Substitutions in an antibody Fv directed at dynein light chain

The binder covered a largely charged surface of its target, a eukaryotic dynein light chain. This surface comprised a glutamate-rich helix, the loop preceding it near the N terminus, and a second helical stretch bearing both acidic and basic side chains. All structures and effects on binding described here were computed, not measured.

Target: MASEKSDSKQEAQIKSADMSDEMQAEAIEVAQQAMEQFTIEKDIAQYIKKEFDSRKGATWHCIVGRNFGSFVTHETKHFIYFYLGHCAILLFKTQ

Starting Fv: VH: EVQLVESGGGLVQPGGSLRLSCAASGFTIGFYSMHWVRQAPGKGLEWVASISRRGGKTYYADSVKGRFTISADTSKNTAYLQMNSLRAEDTAVYYCARRLANFGFFYWGQGTLVTVSS VL: DIQMTQSPSSLSASVGDRVTITCRASQSISSFLAWYQQKPGKAPKLLIYSASRLLSGVPSRFSGSRSGTDFTLTISSLQPEDFATYYCQQLYDRPLTFGQGTKVEIK

HC and LC denote the binder's heavy and light chains, numbered sequentially along each chain; residues without a prefix belong to the target. Each round modified the incumbent, the best design up to that point, and was compared with it.

1. HC p.Arg54Tyr and HC p.Phe103Lys replaced, respectively, a salt bridge to Glu51 and packing against Ala25 and Ile28. The variant was predicted to engage the target far less strongly than the starting design did. It could not be docked with confidence. Losing an ion pair and placing a charge on a nonpolar patch were both plausible causes.

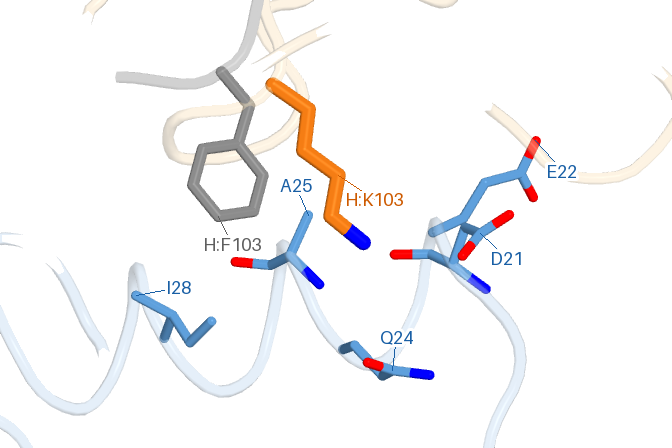
HC p.Phe103Lys overlaid on the incumbent's pose near Asp21, Glu22, Gln24, Ala25 and Ile28, with the old side chain gray, the new one orange and target residues blue. Throughout, dashed lines are the polar contacts of just the one model drawn; some don't hold up in repeat predictions, and the text doesn't count them.

2. HC p.Phe106Trp enlarged a CDR-H3 ring that rested on Glu22. Following this substitution, modelled binding was stronger, and the variant became the incumbent. The indole reached Asp21 and Ala25 as well as Glu22, so it probably helped by covering more of the helix.

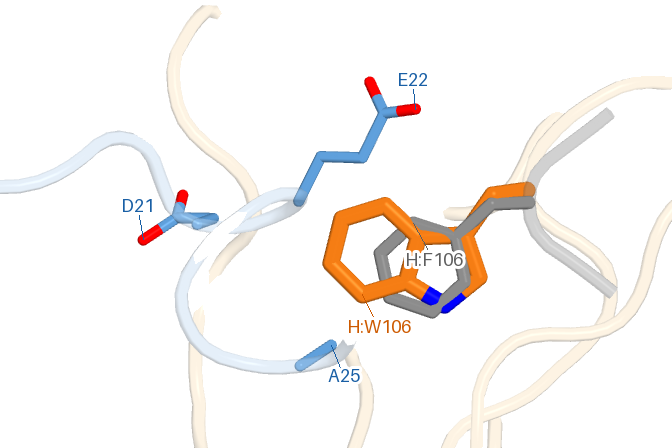
HC p.Phe106Trp with Asp21, Glu22 and Ala25.

3. LC p.Leu55Trp was paired with LC p.Tyr92Phe. The leucine only grazed Asp21, while the tyrosine packed against Lys9 and made a backbone hydrogen bond with it. Predicted affinity went down. LC Trp55 lay against Glu22, LC Phe92 kept the packing without the hydrogen bond, and LC Tyr49 lost contact with Asp21. The added bulk apparently did not offset these losses, though neither substitution was tested alone.

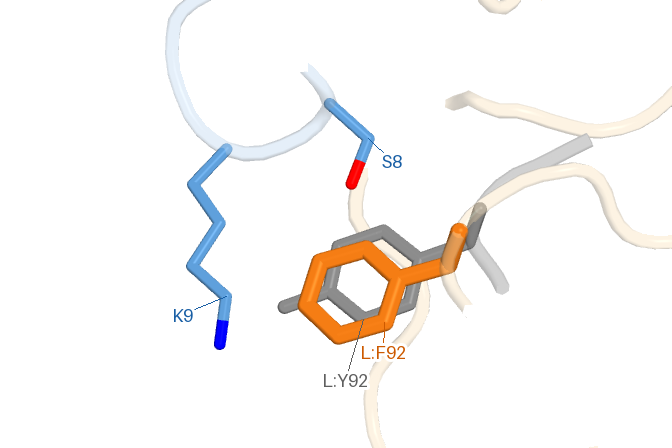
LC p.Tyr92Phe with Ser8 and Lys9.

4. HC p.Phe31His and LC p.Ser31Phe were introduced together. The phenylalanine had packed on Arg55 and formed a backbone hydrogen bond with it; the serine had hydrogen-bonded to Glu11 through both backbone and side chain. The variant was predicted to bind less strongly. HC His31 gained a hydrogen bond to Ser54 but lost the one to Arg55, and LC Phe31 merely packed against Gln10 and Glu11. The pose shifted, breaking hydrogen bonds from LC Ser30 to Glu11 and HC Ala101 to Glu29, which may have outweighed the new contacts.

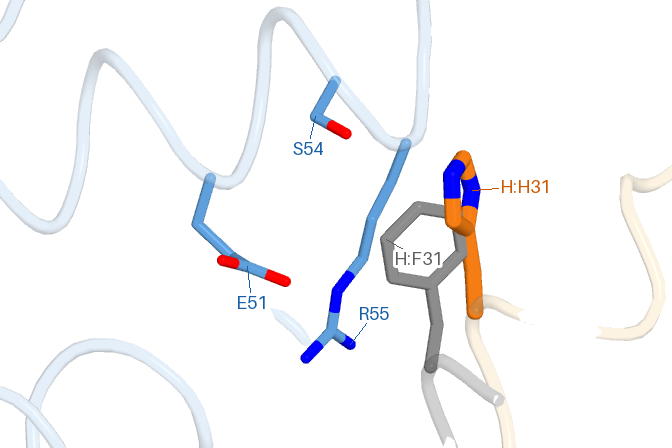
HC p.Phe31His with Glu51, Ser54 and Arg55.

5. HC p.Tyr32Lys and HC p.Phe103Trp altered a tyrosine that packed on and hydrogen-bonded to Glu26, and the ring lying over Ala25 and Ile28. The variant was expected to engage the target far less strongly than the incumbent did. Yet HC Lys32 formed salt bridges with Glu26 and Glu29, and HC Trp103 additionally reached Ile14 and Gln24. The lysine also approached the like-charged Arg55, and HC Arg53 lost its hydrogen bonds. The new contacts may have been poor compensation for the tyrosine ring and the original fit.

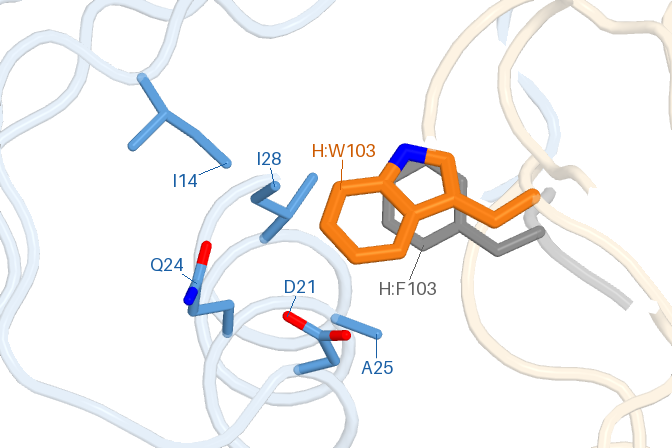
HC p.Phe103Trp with Ile14, Asp21, Gln24, Ala25 and Ile28.

6. HC p.Phe103Leu put a smaller, aliphatic side chain in place of the ring on Ala25 and Ile28. Following this change, predicted binding was much weaker, and no reliable pose emerged. Hydrophobicity alone was evidently insufficient; the patch seemed to need the size and flat shape of phenylalanine.

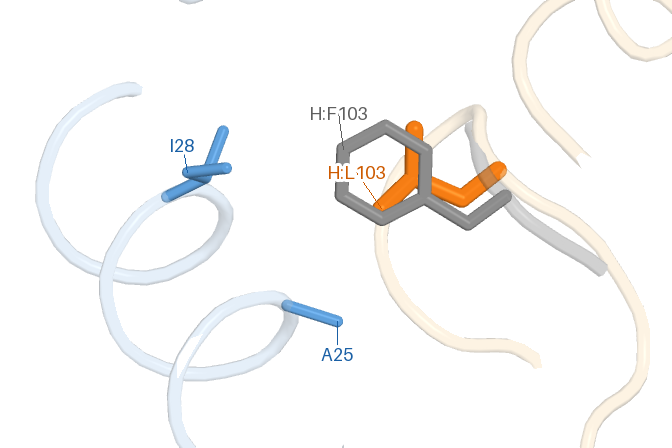
HC p.Phe103Leu with Ala25 and Ile28.

7. HC p.Phe31Glu exchanged the ring beside Arg55 for an acid. Predicted affinity fell. The glutamate retained the packing and backbone hydrogen bond but formed no salt bridge with Arg55, and it lay close to Glu51. Repulsion there and loss of the aromatic face probably outweighed a new salt bridge from HC Arg53 to Glu51.

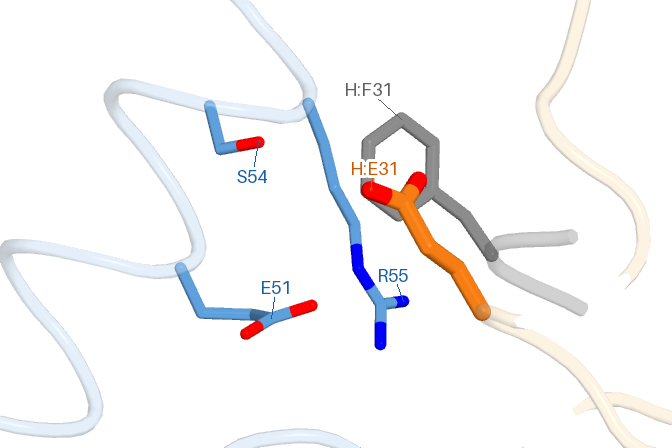
HC p.Phe31Glu with Glu51, Ser54 and Arg55.

8. HC p.Arg98Leu and LC p.Tyr49Asn replaced a salt-bridge partner of Glu22 and a framework tyrosine that packed on and hydrogen-bonded to Asp21. The variant was expected to bind less strongly. Neither new residue made persistent contact with the target. The acidic start of the helix thus lost two partners, whose separate contributions could not be resolved.

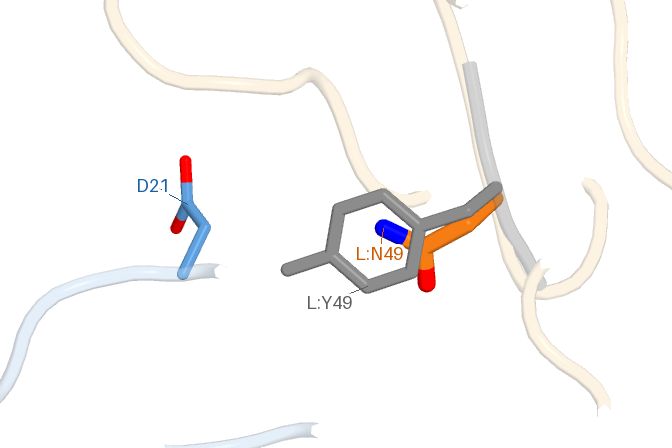
LC p.Tyr49Asn with Asp21.

9. LC p.Phe32Tyr added a hydroxyl to a ring that touched Lys9 and Glu11. As modelled, the variant engaged the target less strongly than the incumbent did. The tyrosine kept Glu11 but lost Lys9 and gained no hydrogen bond, suggesting that the hydroxyl was poorly accommodated against this loop.

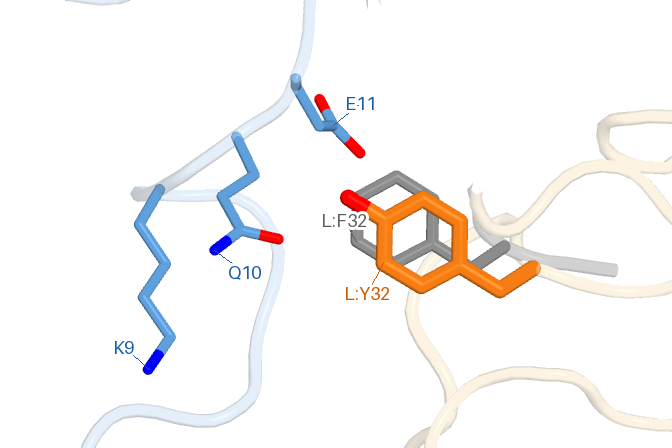
LC p.Phe32Tyr with Lys9, Gln10 and Glu11.

10. HC p.Leu100Val shortened a CDR-H3 side chain spanning Glu22 and Ala25. Following the substitution, computed binding was weaker. Valine touched only Ala25, and LC Tyr49 no longer packed on Asp21. The position appeared to need enough reach to lie along the helix.

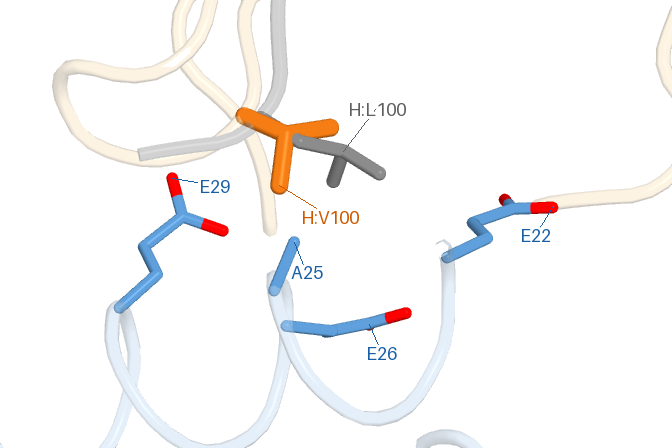
HC p.Leu100Val with Glu22, Ala25, Glu26 and Glu29.

11. LC p.Arg53Glu reversed the charge of a residue in marginal contact with Ile14 and Gln24. Predicted affinity went down. The glutamate found no lasting partner, and LC Tyr49 disengaged from Asp21. Such small contact changes explained little; added negative charge near an acidic helix was a possible cause.

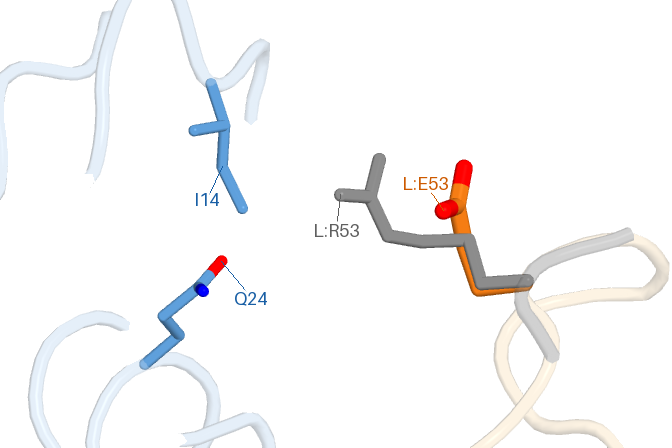
LC p.Arg53Glu with Ile14 and Gln24.

12. HC p.Leu100Asp and LC p.Arg53Ala changed the leucine on Glu22 and Ala25 and the peripheral arginine near Ile14 and Gln24. The variant was predicted to bind far less strongly, and its placement on the target was uncertain. A short carboxylate among glutamates would be expected to pack poorly and be repelled, although removing the arginine may also have contributed.

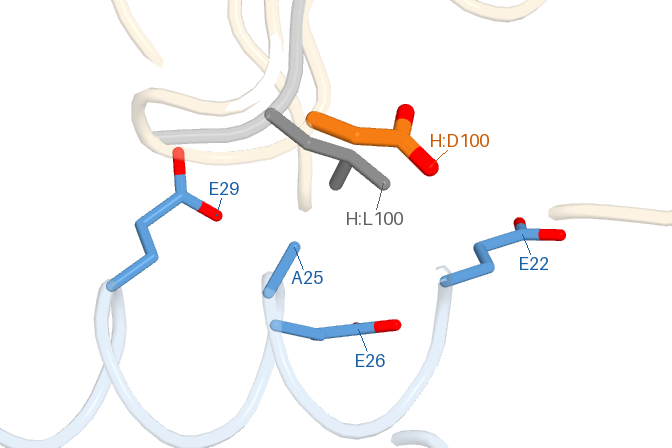
HC p.Leu100Asp overlaid on the incumbent's pose, with Glu22, Ala25, Glu26 and Glu29.

13. HC p.Ala101Gly and LC p.Ser31Ala trimmed two small residues. The alanine had packed on Glu29 and made a backbone hydrogen bond with it, and the serine had been hydrogen-bonded to Glu11. The variant was predicted to engage the target about as strongly as the incumbent did, and was not retained. Both backbone hydrogen bonds survived while the side-chain contacts disappeared, suggesting that the main chain mattered more at these sites.

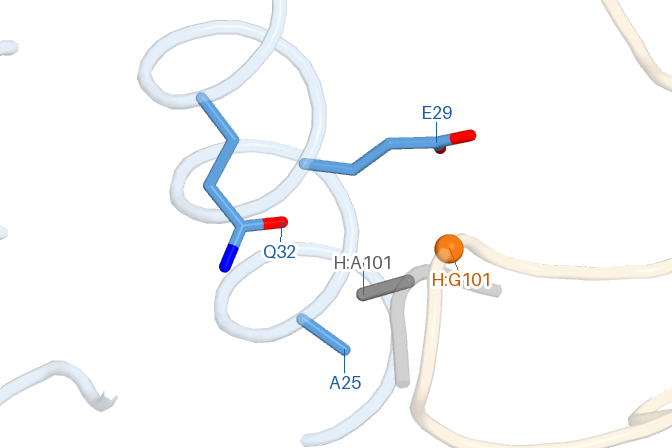
HC p.Ala101Gly with Ala25, Glu29 and Gln32.

14. HC p.Phe31Tyr and HC p.Leu100Tyr replaced the ring on Arg55 and the leucine on Glu22 and Ala25. Following these substitutions, predicted binding was stronger, and the variant became the incumbent. HC Tyr31 kept both Arg55 contacts and added a hydrogen bond to Ser54. HC Tyr100 hydrogen-bonded to Glu22 and extended the packing to Glu26. Either or both could have produced the gain, since each combined a broad ring with a polar partner. LC Tyr49 lost its Asp21 contacts, which were therefore apparently dispensable.

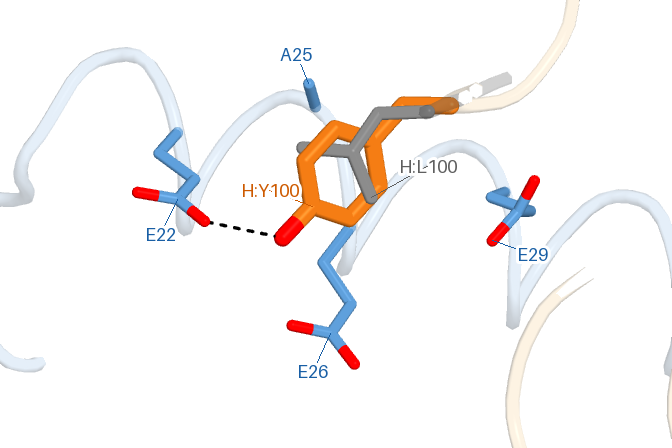
HC p.Leu100Tyr with Glu22, Ala25, Glu26 and Glu29.

15. HC p.Tyr32Arg substituted a long cation for the tyrosine that packed on and hydrogen-bonded to Glu26. Predicted affinity dropped sharply, and the modelled pose was unreliable. As with lysine in round 5, charge complementary to Glu26 seemed unable to replace the ring, and nearby Arg55 may have opposed it.

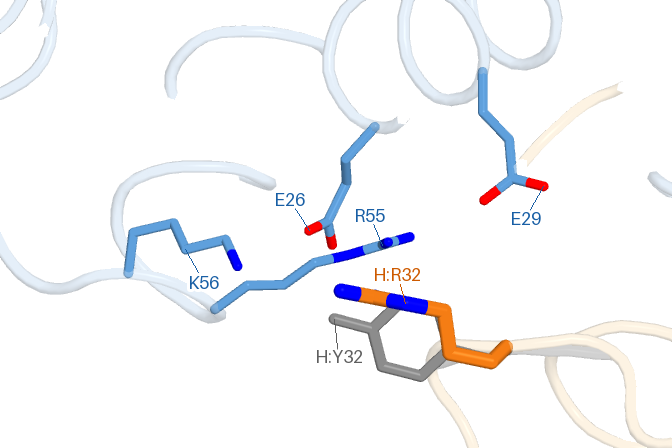
HC p.Tyr32Arg overlaid on the incumbent's pose, with Glu26, Glu29, Arg55 and Lys56.

16. HC p.Tyr32Met placed a flexible, neutral side chain at the same Glu26 contact. The variant was expected to bind much less strongly, again without a well-defined complex. Repulsion could not explain this result, so the likelier common cause at this position was loss of the rigid ring and its hydroxyl.

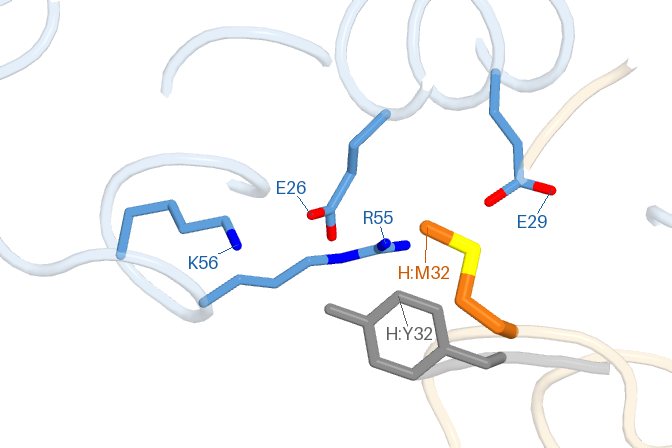
HC p.Tyr32Met overlaid on the incumbent's pose, with Glu26, Glu29, Arg55 and Lys56.

17. HC p.Tyr107His altered a residue that lay against Glu22 and hydrogen-bonded to it. The variant was computed to engage the target about as strongly as the incumbent did, and was not carried forward. Histidine reproduced both interactions, so a smaller polar ring appeared sufficient.

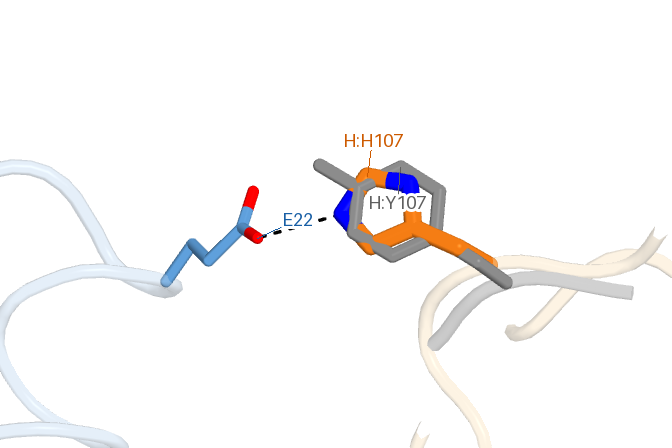
HC p.Tyr107His with Glu22.

18. HC p.Arg53His replaced a CDR-H2 arginine that packed on Gln33, hydrogen-bonded to Gln33 and Tyr47, and sat near Arg55. Following this substitution, modelled binding was stronger, and the variant became the incumbent. The mostly neutral histidine kept only the Gln33 packing. Relief of repulsion from Arg55 may have been worth more than the hydrogen bonds, although HC Arg54 now lay near Arg55, leaving this explanation tentative.

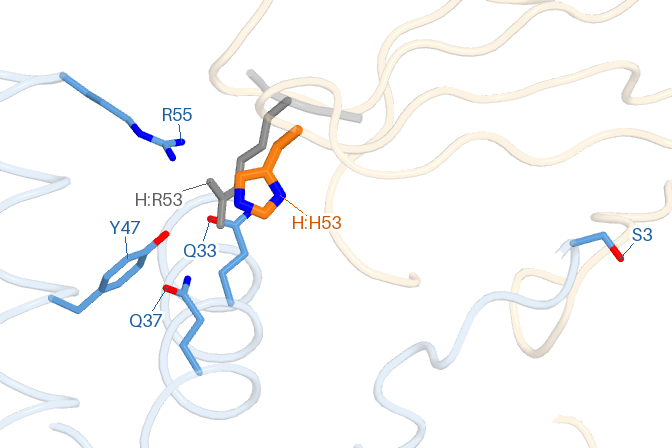
HC p.Arg53His with Ser3, Gln33, Gln37, Tyr47 and Arg55.

The best design overall carried HC p.Phe31Tyr, p.Arg53His, p.Leu100Tyr and p.Phe106Trp, with LC unchanged. Its interface was modelled with confidence, and it was predicted to bind far more strongly than the starting Fv.

Final Fv: VH: EVQLVESGGGLVQPGGSLRLSCAASGFTIGYYSMHWVRQAPGKGLEWVASISHRGGKTYYADSVKGRFTISADTSKNTAYLQMNSLRAEDTAVYYCARRYANFGFWYWGQGTLVTVSS VL: DIQMTQSPSSLSASVGDRVTITCRASQSISSFLAWYQQKPGKAPKLLIYSASRLLSGVPSRFSGSRSGTDFTLTISSLQPEDFATYYCQQLYDRPLTFGQGTKVEIK

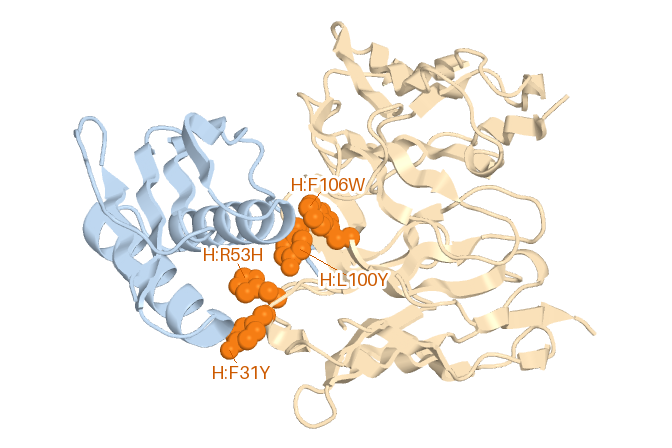
The final complex, with the target pale blue, the binder pale orange and side chains differing from the start as orange spheres.

Taken together, the predictions favored aromatic coverage of the acidic helix. HC Phe103 on Ala25 and Ile28 and HC Tyr32 on Glu26 appeared most demanding, as every variant altering either fared far worse. Tryptophan was favored at HC 106, and tyrosines at HC 31 and 100 were favored as a pair, beside Arg55 and Glu22 respectively. HC 107 accepted either tyrosine or histidine, and HC 53 did better with histidine than arginine. The best design also kept salt bridges from HC Arg98 to Glu22 and HC Arg54 to Glu51, though neither was tested alone. Along the N-terminal loop, it kept LC Phe32 on Lys9 and Glu11, small residues at LC 30 and 31 hydrogen-bonded to Glu11, and LC Arg94 paired with Asp7.

The predictions disfavored shortening HC 100, adding a hydroxyl at LC 32, and introducing acids near the target's own carboxylates. They also argued against trading a well-fitted ring for a cation simply because the surface was acidic.